# Shaping a nanobody interface against a STAS domain protein

The target was a STAS domain-containing protein from Herbidospora, and the sequence used may represent a single domain of it. The binding site comprised an N-terminal loop, the β-strand that followed it, and a neighbouring helix.

Target sequence: METAPFLIEIENPEPGTTRLTLSGDFDYTTSGDLAAMTPTLVSHGLMMLEVDLTGVTFIDSSGLATLIHLYHAAEEHPAEMRFVGMTPYIAHLFEVTALDQVFNLPTSAA

The binder was a nanobody (VHH) of 126 residues.

Starting sequence: QVQLQESGGGLVQPGGSLRLSCAASGFTFSDYSMYWVRQAPEKGLEWVSTISDSGGTTYYKDSVKGRFTVSRDNAKNTLYLQMNSLKPEDAAQYYCAKSPRGKSNTVIVVGKGAYRGQGTQVTVSS

Structure prediction before any mutation:
């Protein structure tokens, strides 16, 4: 079993923007740690939350639910959330689950 | 408030050794798994090693197995990384990090201050 941890990197590249970079397995065993960060991530004049999933090697329904919750929290703040990186695996998963429509992402097949 | 302070980096030749230290304060050190991560300019953040709260279980990225040894001294609130047989690809800024919850397999790295220190630079040159 690979025991590399789930990495959550948080940066502030400019005022009002938070960059969230995730790496590793984003599943039922790790997603709770990101979920617990949601009030911190969506606070203090946040305007833009950029999410980079390029390093995510696996995601399950708990990981997807965490992203959905984060997106809604940003909308209610309000702040924009957008994905600034994802693998073909993640992009395809968003498409087949219709989450690309929830997140207002351009579809690769249309 | 959580504080982690890395030290022990430096310039070594290929094949050399360094011992990194991480002084921890502001939390109950012995309740948390601890991690070493590194970042080279061309690469994103990379996990290196994990040690359980008691120190009884350790894990390593495959490329460092057999060369690096993580340890901790819970009485001194200090985490260590012994690095032997250093290679040019090991050159990076090294950070210690704590889990957000004692048994979580998650590492949170925030820019300055929350779950990691300033880092310590390891440079390997011939």
């Amino acid at each position: 079993m690979e025991t590399a941890p789930f990495l959550i990197e948080i940066e502030n590249p400019e005022p009002g923007t938070t960059r969230l970079t995730l790496s590793g397995d984003f599943d039922y065993t790790t997603s709770g740690d990101l979920a617990a960060m949601t009030p911190t991530l969506v606070s203090h004049g946040l305007m833009m939350l950029e999410v980079d999933l390029t390093g995510v090697t696996f995601i399950d329904s708990s990981g997807l639910a965490t992203l959905i919750h984060l997106y809604h929290a940003a909308e209610e703040h309000p702040a924009e959330m957008r994905f600034v990186g994802m693998t073909p695996y993640i992009a395809h998963l968003f498409e087949v689950t219709a989450l690309d429509q929830v997140f207002n992402l351009p579809t690769s097949a249309a | 408030q959580v504080q982690l302070q890395e030290s022990g980096g430096g310039l070594v030749q290929p094949g050399g050794s360094l011992r990194l230290s991480c002084a921890a304060s502001g939390f109950t050190f012995s309740d948390y798994s601890m991690y070493w991560v590194r970042q080279a300019p061309e690469k994103g953040l990379e996990w290196v090693s994990t040690i359980s709260d008691s120190g009884g279980t350790t894990y390593y990225k495959d490329s460092v197995k057999g060369r690096f040894t993580v340890s901790r001294d819970n009485a001194k609130n200090t985490l260590y990384l012994q690095m032997n047989s250093l290679k040019p690809e090991d050159a990076a800024q090294y950070y210690c990090a704590k889990s957000p919850r004692g048994k979580s397999n998650t590492v949170i790295v925030v820019g300055k201050g929350a779950y990691r220190g300033q880092g310590t630079q390891v440079t390997v040159s011939s």

Residues are numbered sequentially along each chain, not by an antibody scheme. All structures and all shifts in binding were computed, and none was measured.

In the starting model, the nanobody's CDR3 loop ran alongside the target strand, forming backbone hydrogen bonds with target F6, I8 and I10. Binder P100, R101, S104 and T106 gathered around D33 on the target helix. Each variant was made from the best design so far, called the incumbent, and compared with it.

## Beside the target's N-terminal loop

N105E on the binder left predicted binding about level with the incumbent. In CDR3, N105 had rested against target P5 and hydrogen-bonded to the backbone of A4 and F6. With glutamate, the nanobody adopted a different pose, in which E105 only grazed target N12. Because the whole arrangement changed, the tie said little about the value of the original contacts. N105 was retained.

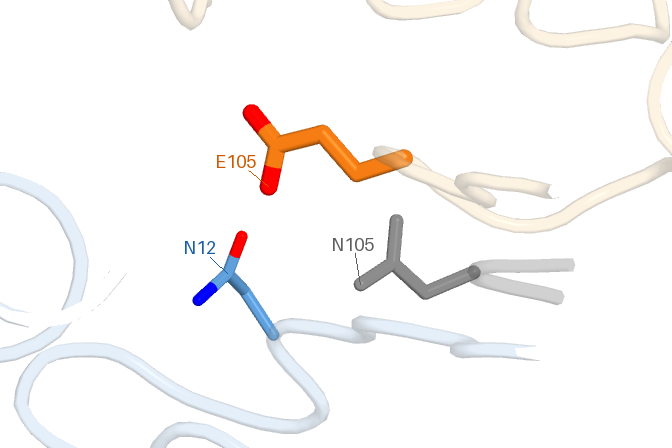
N105E near target N12, with the old binder laid onto the new pose, the old side chain in gray, the new one in orange and target residues in blue. Dashes in these pictures mark polar contacts in a single prediction; some don't hold up in repeat predictions, and the text doesn't count them.

When introduced into this binder, Y59T had essentially no effect on predicted binding. The CDR2 tyrosine had lain against target T3, whereas the smaller threonine made only glancing contact with M1, E2 and T3. This suggested that the ring contributed little in that setting. The starting design remained the incumbent.

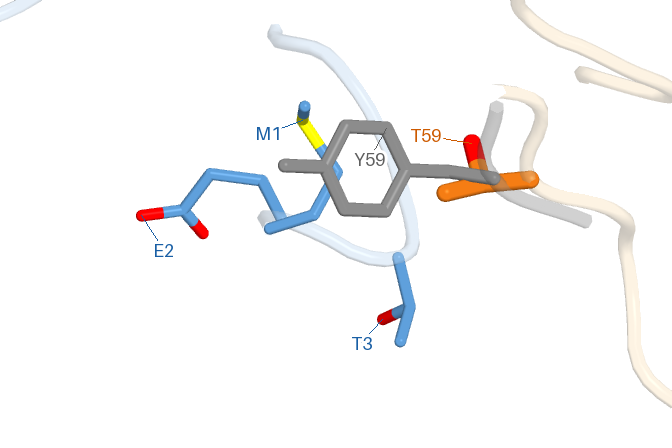
Y59T beside target M1, E2 and T3.

## Along the target strand

V109L left the nanobody a stronger predicted binder. Both valine and leucine at this CDR3 position formed backbone hydrogen bonds with target I8 and I10, so the contacts did not explain the gain. Leucine reaches farther from the backbone and may have fitted the strand's surface better. The change was carried forward.

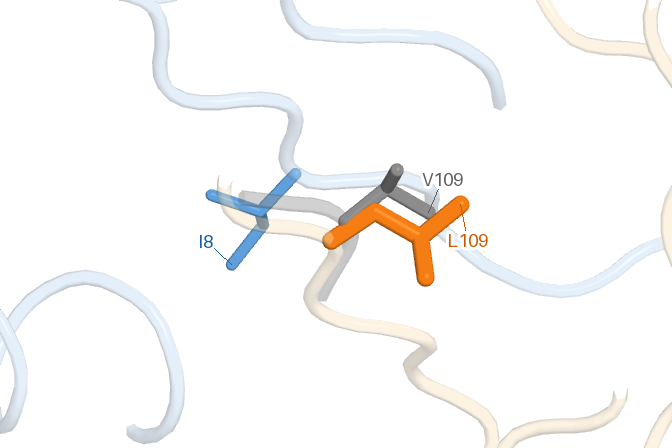
V109L beside target I8.

The predicted effect of V110G was stronger binding. V110 in CDR3 had packed against target I10, which the glycine hardly reached, and the backbone hydrogen bond from binder G111 to I10 also disappeared. A gain despite lost contacts suggested that valine, which branches at its β-carbon, had constrained the loop unfavorably. The new incumbent carried L109 and G110.

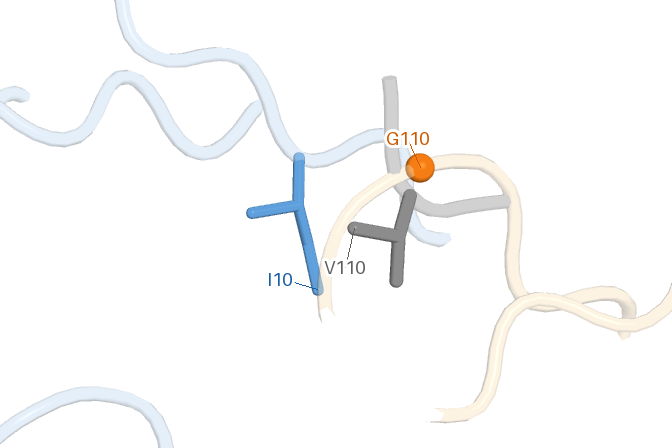
V110G beside target I10.

Consider next I108L, which hurt predicted binding. The CDR3 isoleucine had bridged I8 on the target strand and M37 on the helix. Leucine touched both and also reached I10, while binder R101 gained packing against target D33 and binder G111 recovered its bond to I10. These additions did not account for the decline. Isoleucine's β-branched shape may have better supported an extended backbone here, and I108 stayed.

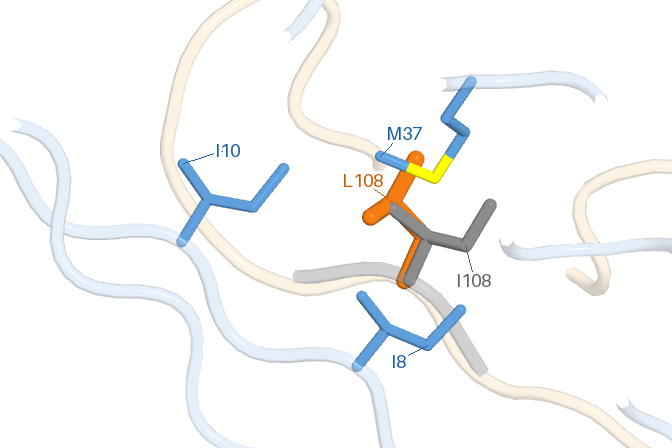
I108L among target I8, I10 and M37.

G110M on the binder kept computed binding roughly even with the incumbent. Methionine restored the packing against target I10 that glycine lacked, without evident benefit. Since a long side chain was tolerated, valine's disadvantage probably arose from its branching more than its bulk. G110 was kept.

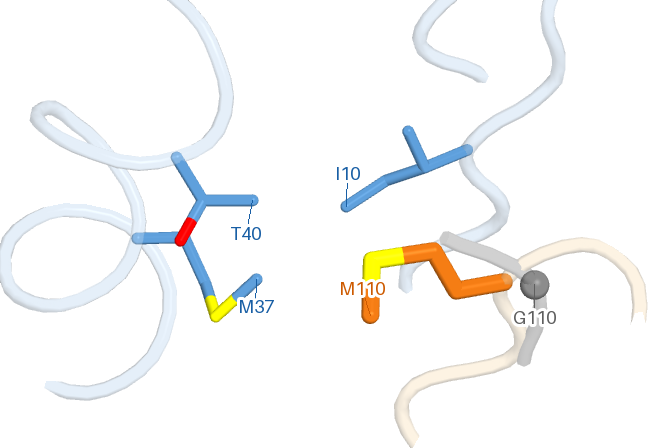
G110M with target I10, M37 and T40.

## The flanks of the strand

When introduced into the incumbent, Y35E severely impaired predicted binding. The CDR1 tyrosine had packed against target P5, but the variant could not be placed reliably on the target, so its contacts were unknown. Aromatic rings pair well with proline, and a charged carboxylate was plausibly a poor substitute, either against the target or within the nanobody itself. The change was not kept.

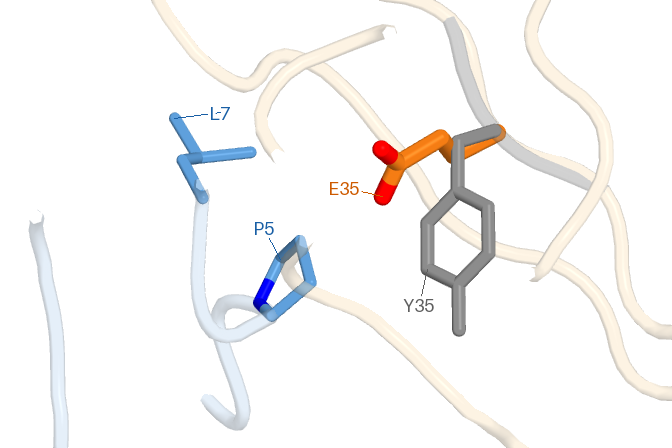
Y35E near target P5 and L7, with the variant laid onto the earlier design's pose.

T106M left the nanobody a far weaker predicted binder. T106 in CDR3 had nestled against target F6, I8 and D33 while hydrogen-bonding to D33. Methionine preserved the packing but lost the hydrogen bond. Threonine offers both a methyl group and a hydroxyl in a small volume, which apparently suited this junction of nonpolar and acidic residues. The incumbent stood.

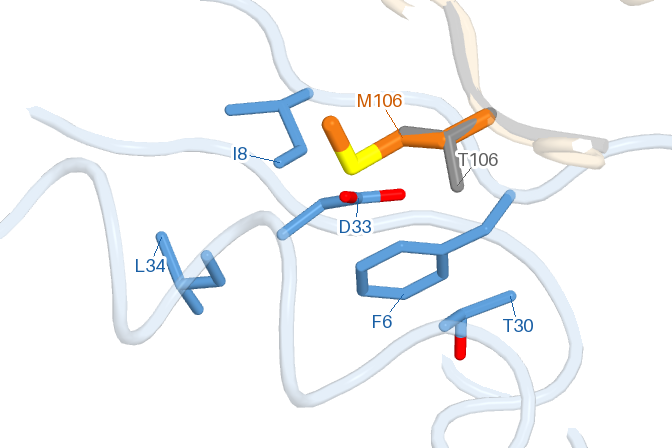
T106M among target F6, I8, T30, D33 and L34.

## Against the target helix

The predicted effect of K112P was much stronger binding. Lysine and proline at this CDR3 position both contacted target T40, and the differences appeared elsewhere. Binder R101 gained packing against target G32 and D33, as did binder L109 against target E9. Meanwhile, binder Y35 and N105 lost their packing against target P5, and N105 gave up its hydrogen bond to A4.

Proline restricts backbone rotation, so it may have held CDR3 in a shape that sat better against the helix and strand. P112 joined L109 and G110 in the incumbent.

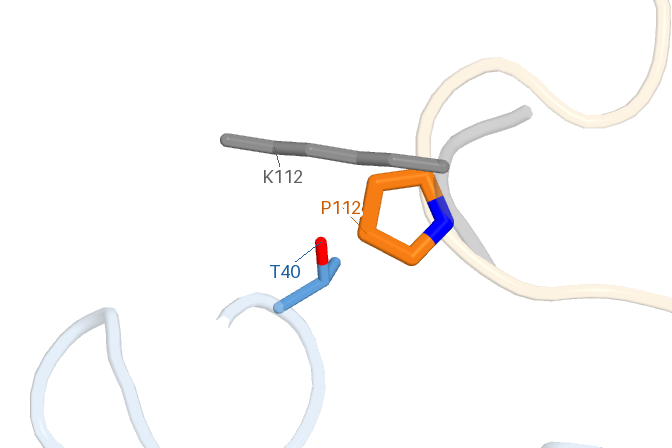
K112P beside target T40.

Now take S104N, which reduced predicted binding. The CDR3 serine had hydrogen-bonded to target D33, and asparagine did so too, leaving no lost contact to blame. The larger amide may have needed a less comfortable loop geometry to reach the same carboxylate. S104 was retained.

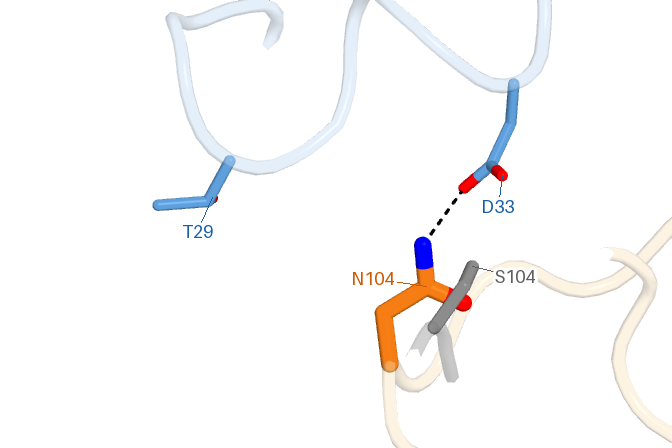
S104N beside target T29 and D33.

R101F on the binder brought modelled binding below that of the incumbent. This CDR3 arginine had lain against target G32 and D33 and formed a salt bridge with D33. Phenylalanine contacted D33 and M37 but could not pair with the charge, and binder P100 also lost its contact with D33. Nonpolar packing seemed an inadequate replacement for the salt bridge, and R101 stayed.

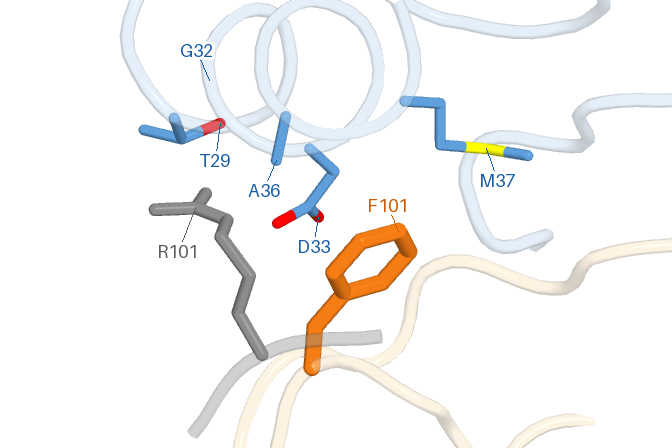
R101F with target T29, G32, D33, A36 and M37.

## The paired strands and the adjoining helix

When introduced into this binder, the reversion L109V impaired predicted binding. Leucine by now packed against target L7 and E9, whereas valine kept only the backbone bonds to I8 and I10. Binder R101 also lost its packing against the helix. Binder Y35 and N105 regained contacts with the target's N-terminal loop, but these evidently did not compensate. The result supported the inference that leucine's reach mattered, and L109 was kept.

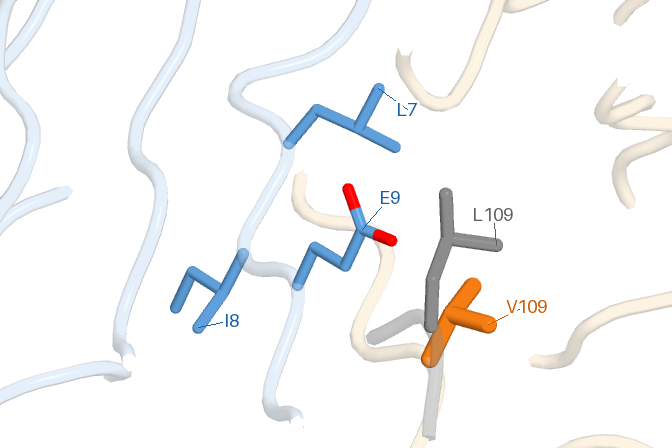
L109V beside target L7, I8 and E9.

V107N left the nanobody a much weaker binder in the prediction. Like the CDR3 valine it replaced, asparagine touched target P5 and L7 and formed backbone hydrogen bonds with F6 and I8. The cause therefore probably lay in the side chain's chemistry. An amide pays a price for shedding water against nonpolar neighbours, and asparagine is less suited to a strand than valine. The incumbent was unchanged.

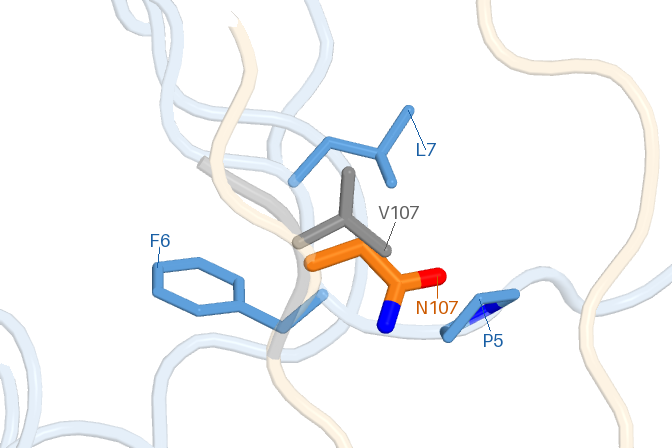
V107N beside target P5, F6 and L7.

The computed effect of I108M was far weaker binding. In the incumbent, I108 contacted target M37, and methionine extended this to I8 and I10. Binder Y35, L45 and N105 gained contacts as well, but binder R101 lost its packing against target G32, and binder L109 its packing against E9. As with leucine at this position, touching more of the target did not help. Both results pointed to a preference for isoleucine's shape, and I108 remained.

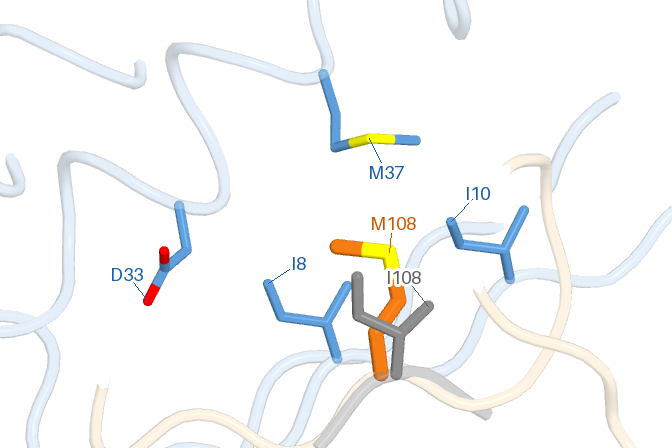
I108M among target I8, I10, D33 and M37.

Consider S104H, which hurt predicted binding badly. Histidine maintained serine's hydrogen bond to target D33 and added packing against it, while binder N105 and I108 gained contacts with the target loop and strand. The contacts alone did not explain the loss. Serine, asparagine and histidine ranked progressively lower as size increased, which suggested limited room beside D33. The serine was kept.

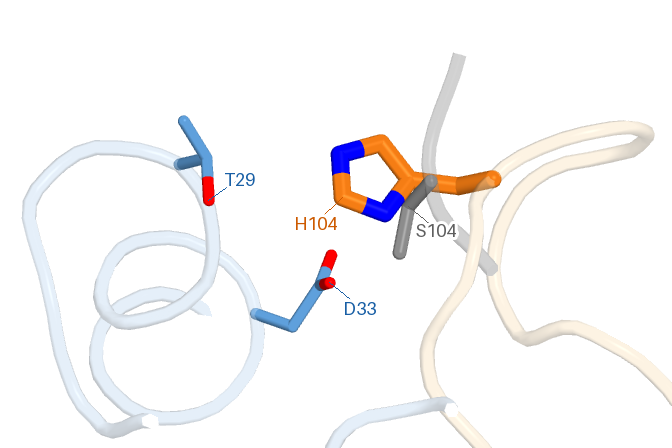
S104H beside target T29 and D33.

L109Y on the binder sent predicted binding far below that of the incumbent. Tyrosine lost leucine's packing against target L7 and E9 and the backbone bond to I10, keeping the bond to I8. The pose shifted, and binder P100 and R101 lost their packing against the helix. If valine was too short here, the aromatic ring appeared too bulky to preserve the strand pairing. L109 stayed.

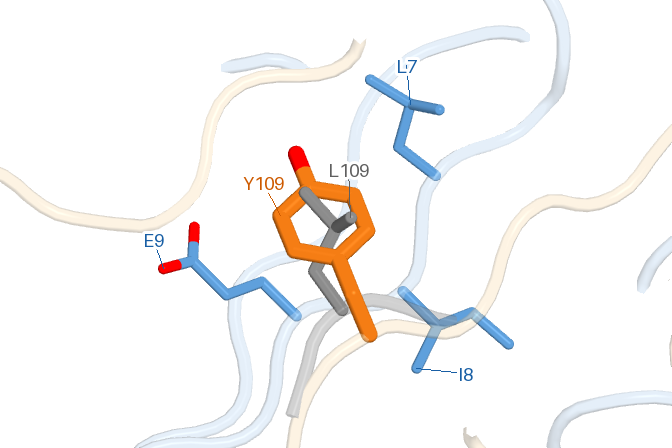
L109Y beside target L7, I8 and E9.

## The whole interface

The best design overall combined V109L, V110G and K112P. Its predicted binding was far better than that of the starting design, and its interface was modelled with confidence.

Final sequence: QVQLQESGGGLVQPGGSLRLSCAASGFTFSDYSMYWVRQAPEKGLEWVSTISDSGGTTYYKDSVKGRFTVSRDNAKNTLYLQMNSLKPEDAAQYYCAKSPRGKSNTVILGGPGAYRGQGTQVTVSS

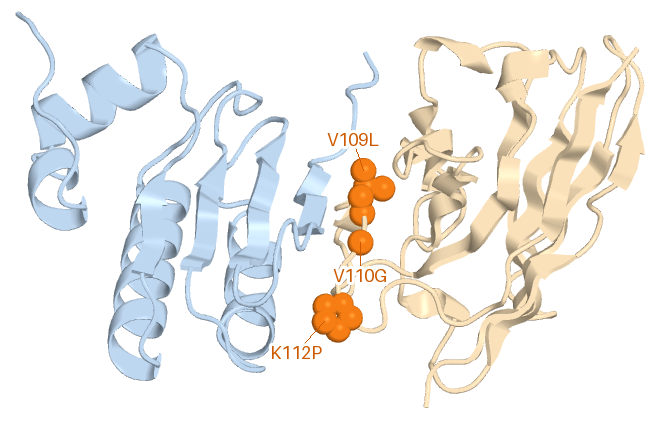
The whole final complex, with the target in pale blue, the binder in pale orange and the side chains that differ from the start as orange spheres.

CDR3 carried most of this interface. Outside it, binder W47 and Y59 lay against target P5, and binder K65 formed a salt bridge with target E2.

Along the target strand, the predictions favored backbone pairing supported by nonpolar side chains of particular shapes. These were valine at binder position 107 against target P5 and L7, isoleucine at 108 reaching across to M37, and leucine at 109 against L7 and E9. Farther along the binder loop, they favored glycine or methionine over valine at 110, and proline over lysine at 112, next to target T40.

Around target D33, the predictions favored a positive charge at binder position 101 and small hydroxyl-bearing side chains at 104 and 106. They disfavored larger residues at 104 and 106, phenylalanine at 101, a polar amide at 107, leucine or methionine at 108, valine or tyrosine at 109, and glutamate in place of binder Y35. Across the series, suitable shape and chemistry were better guides to predicted binding than the addition of contacts.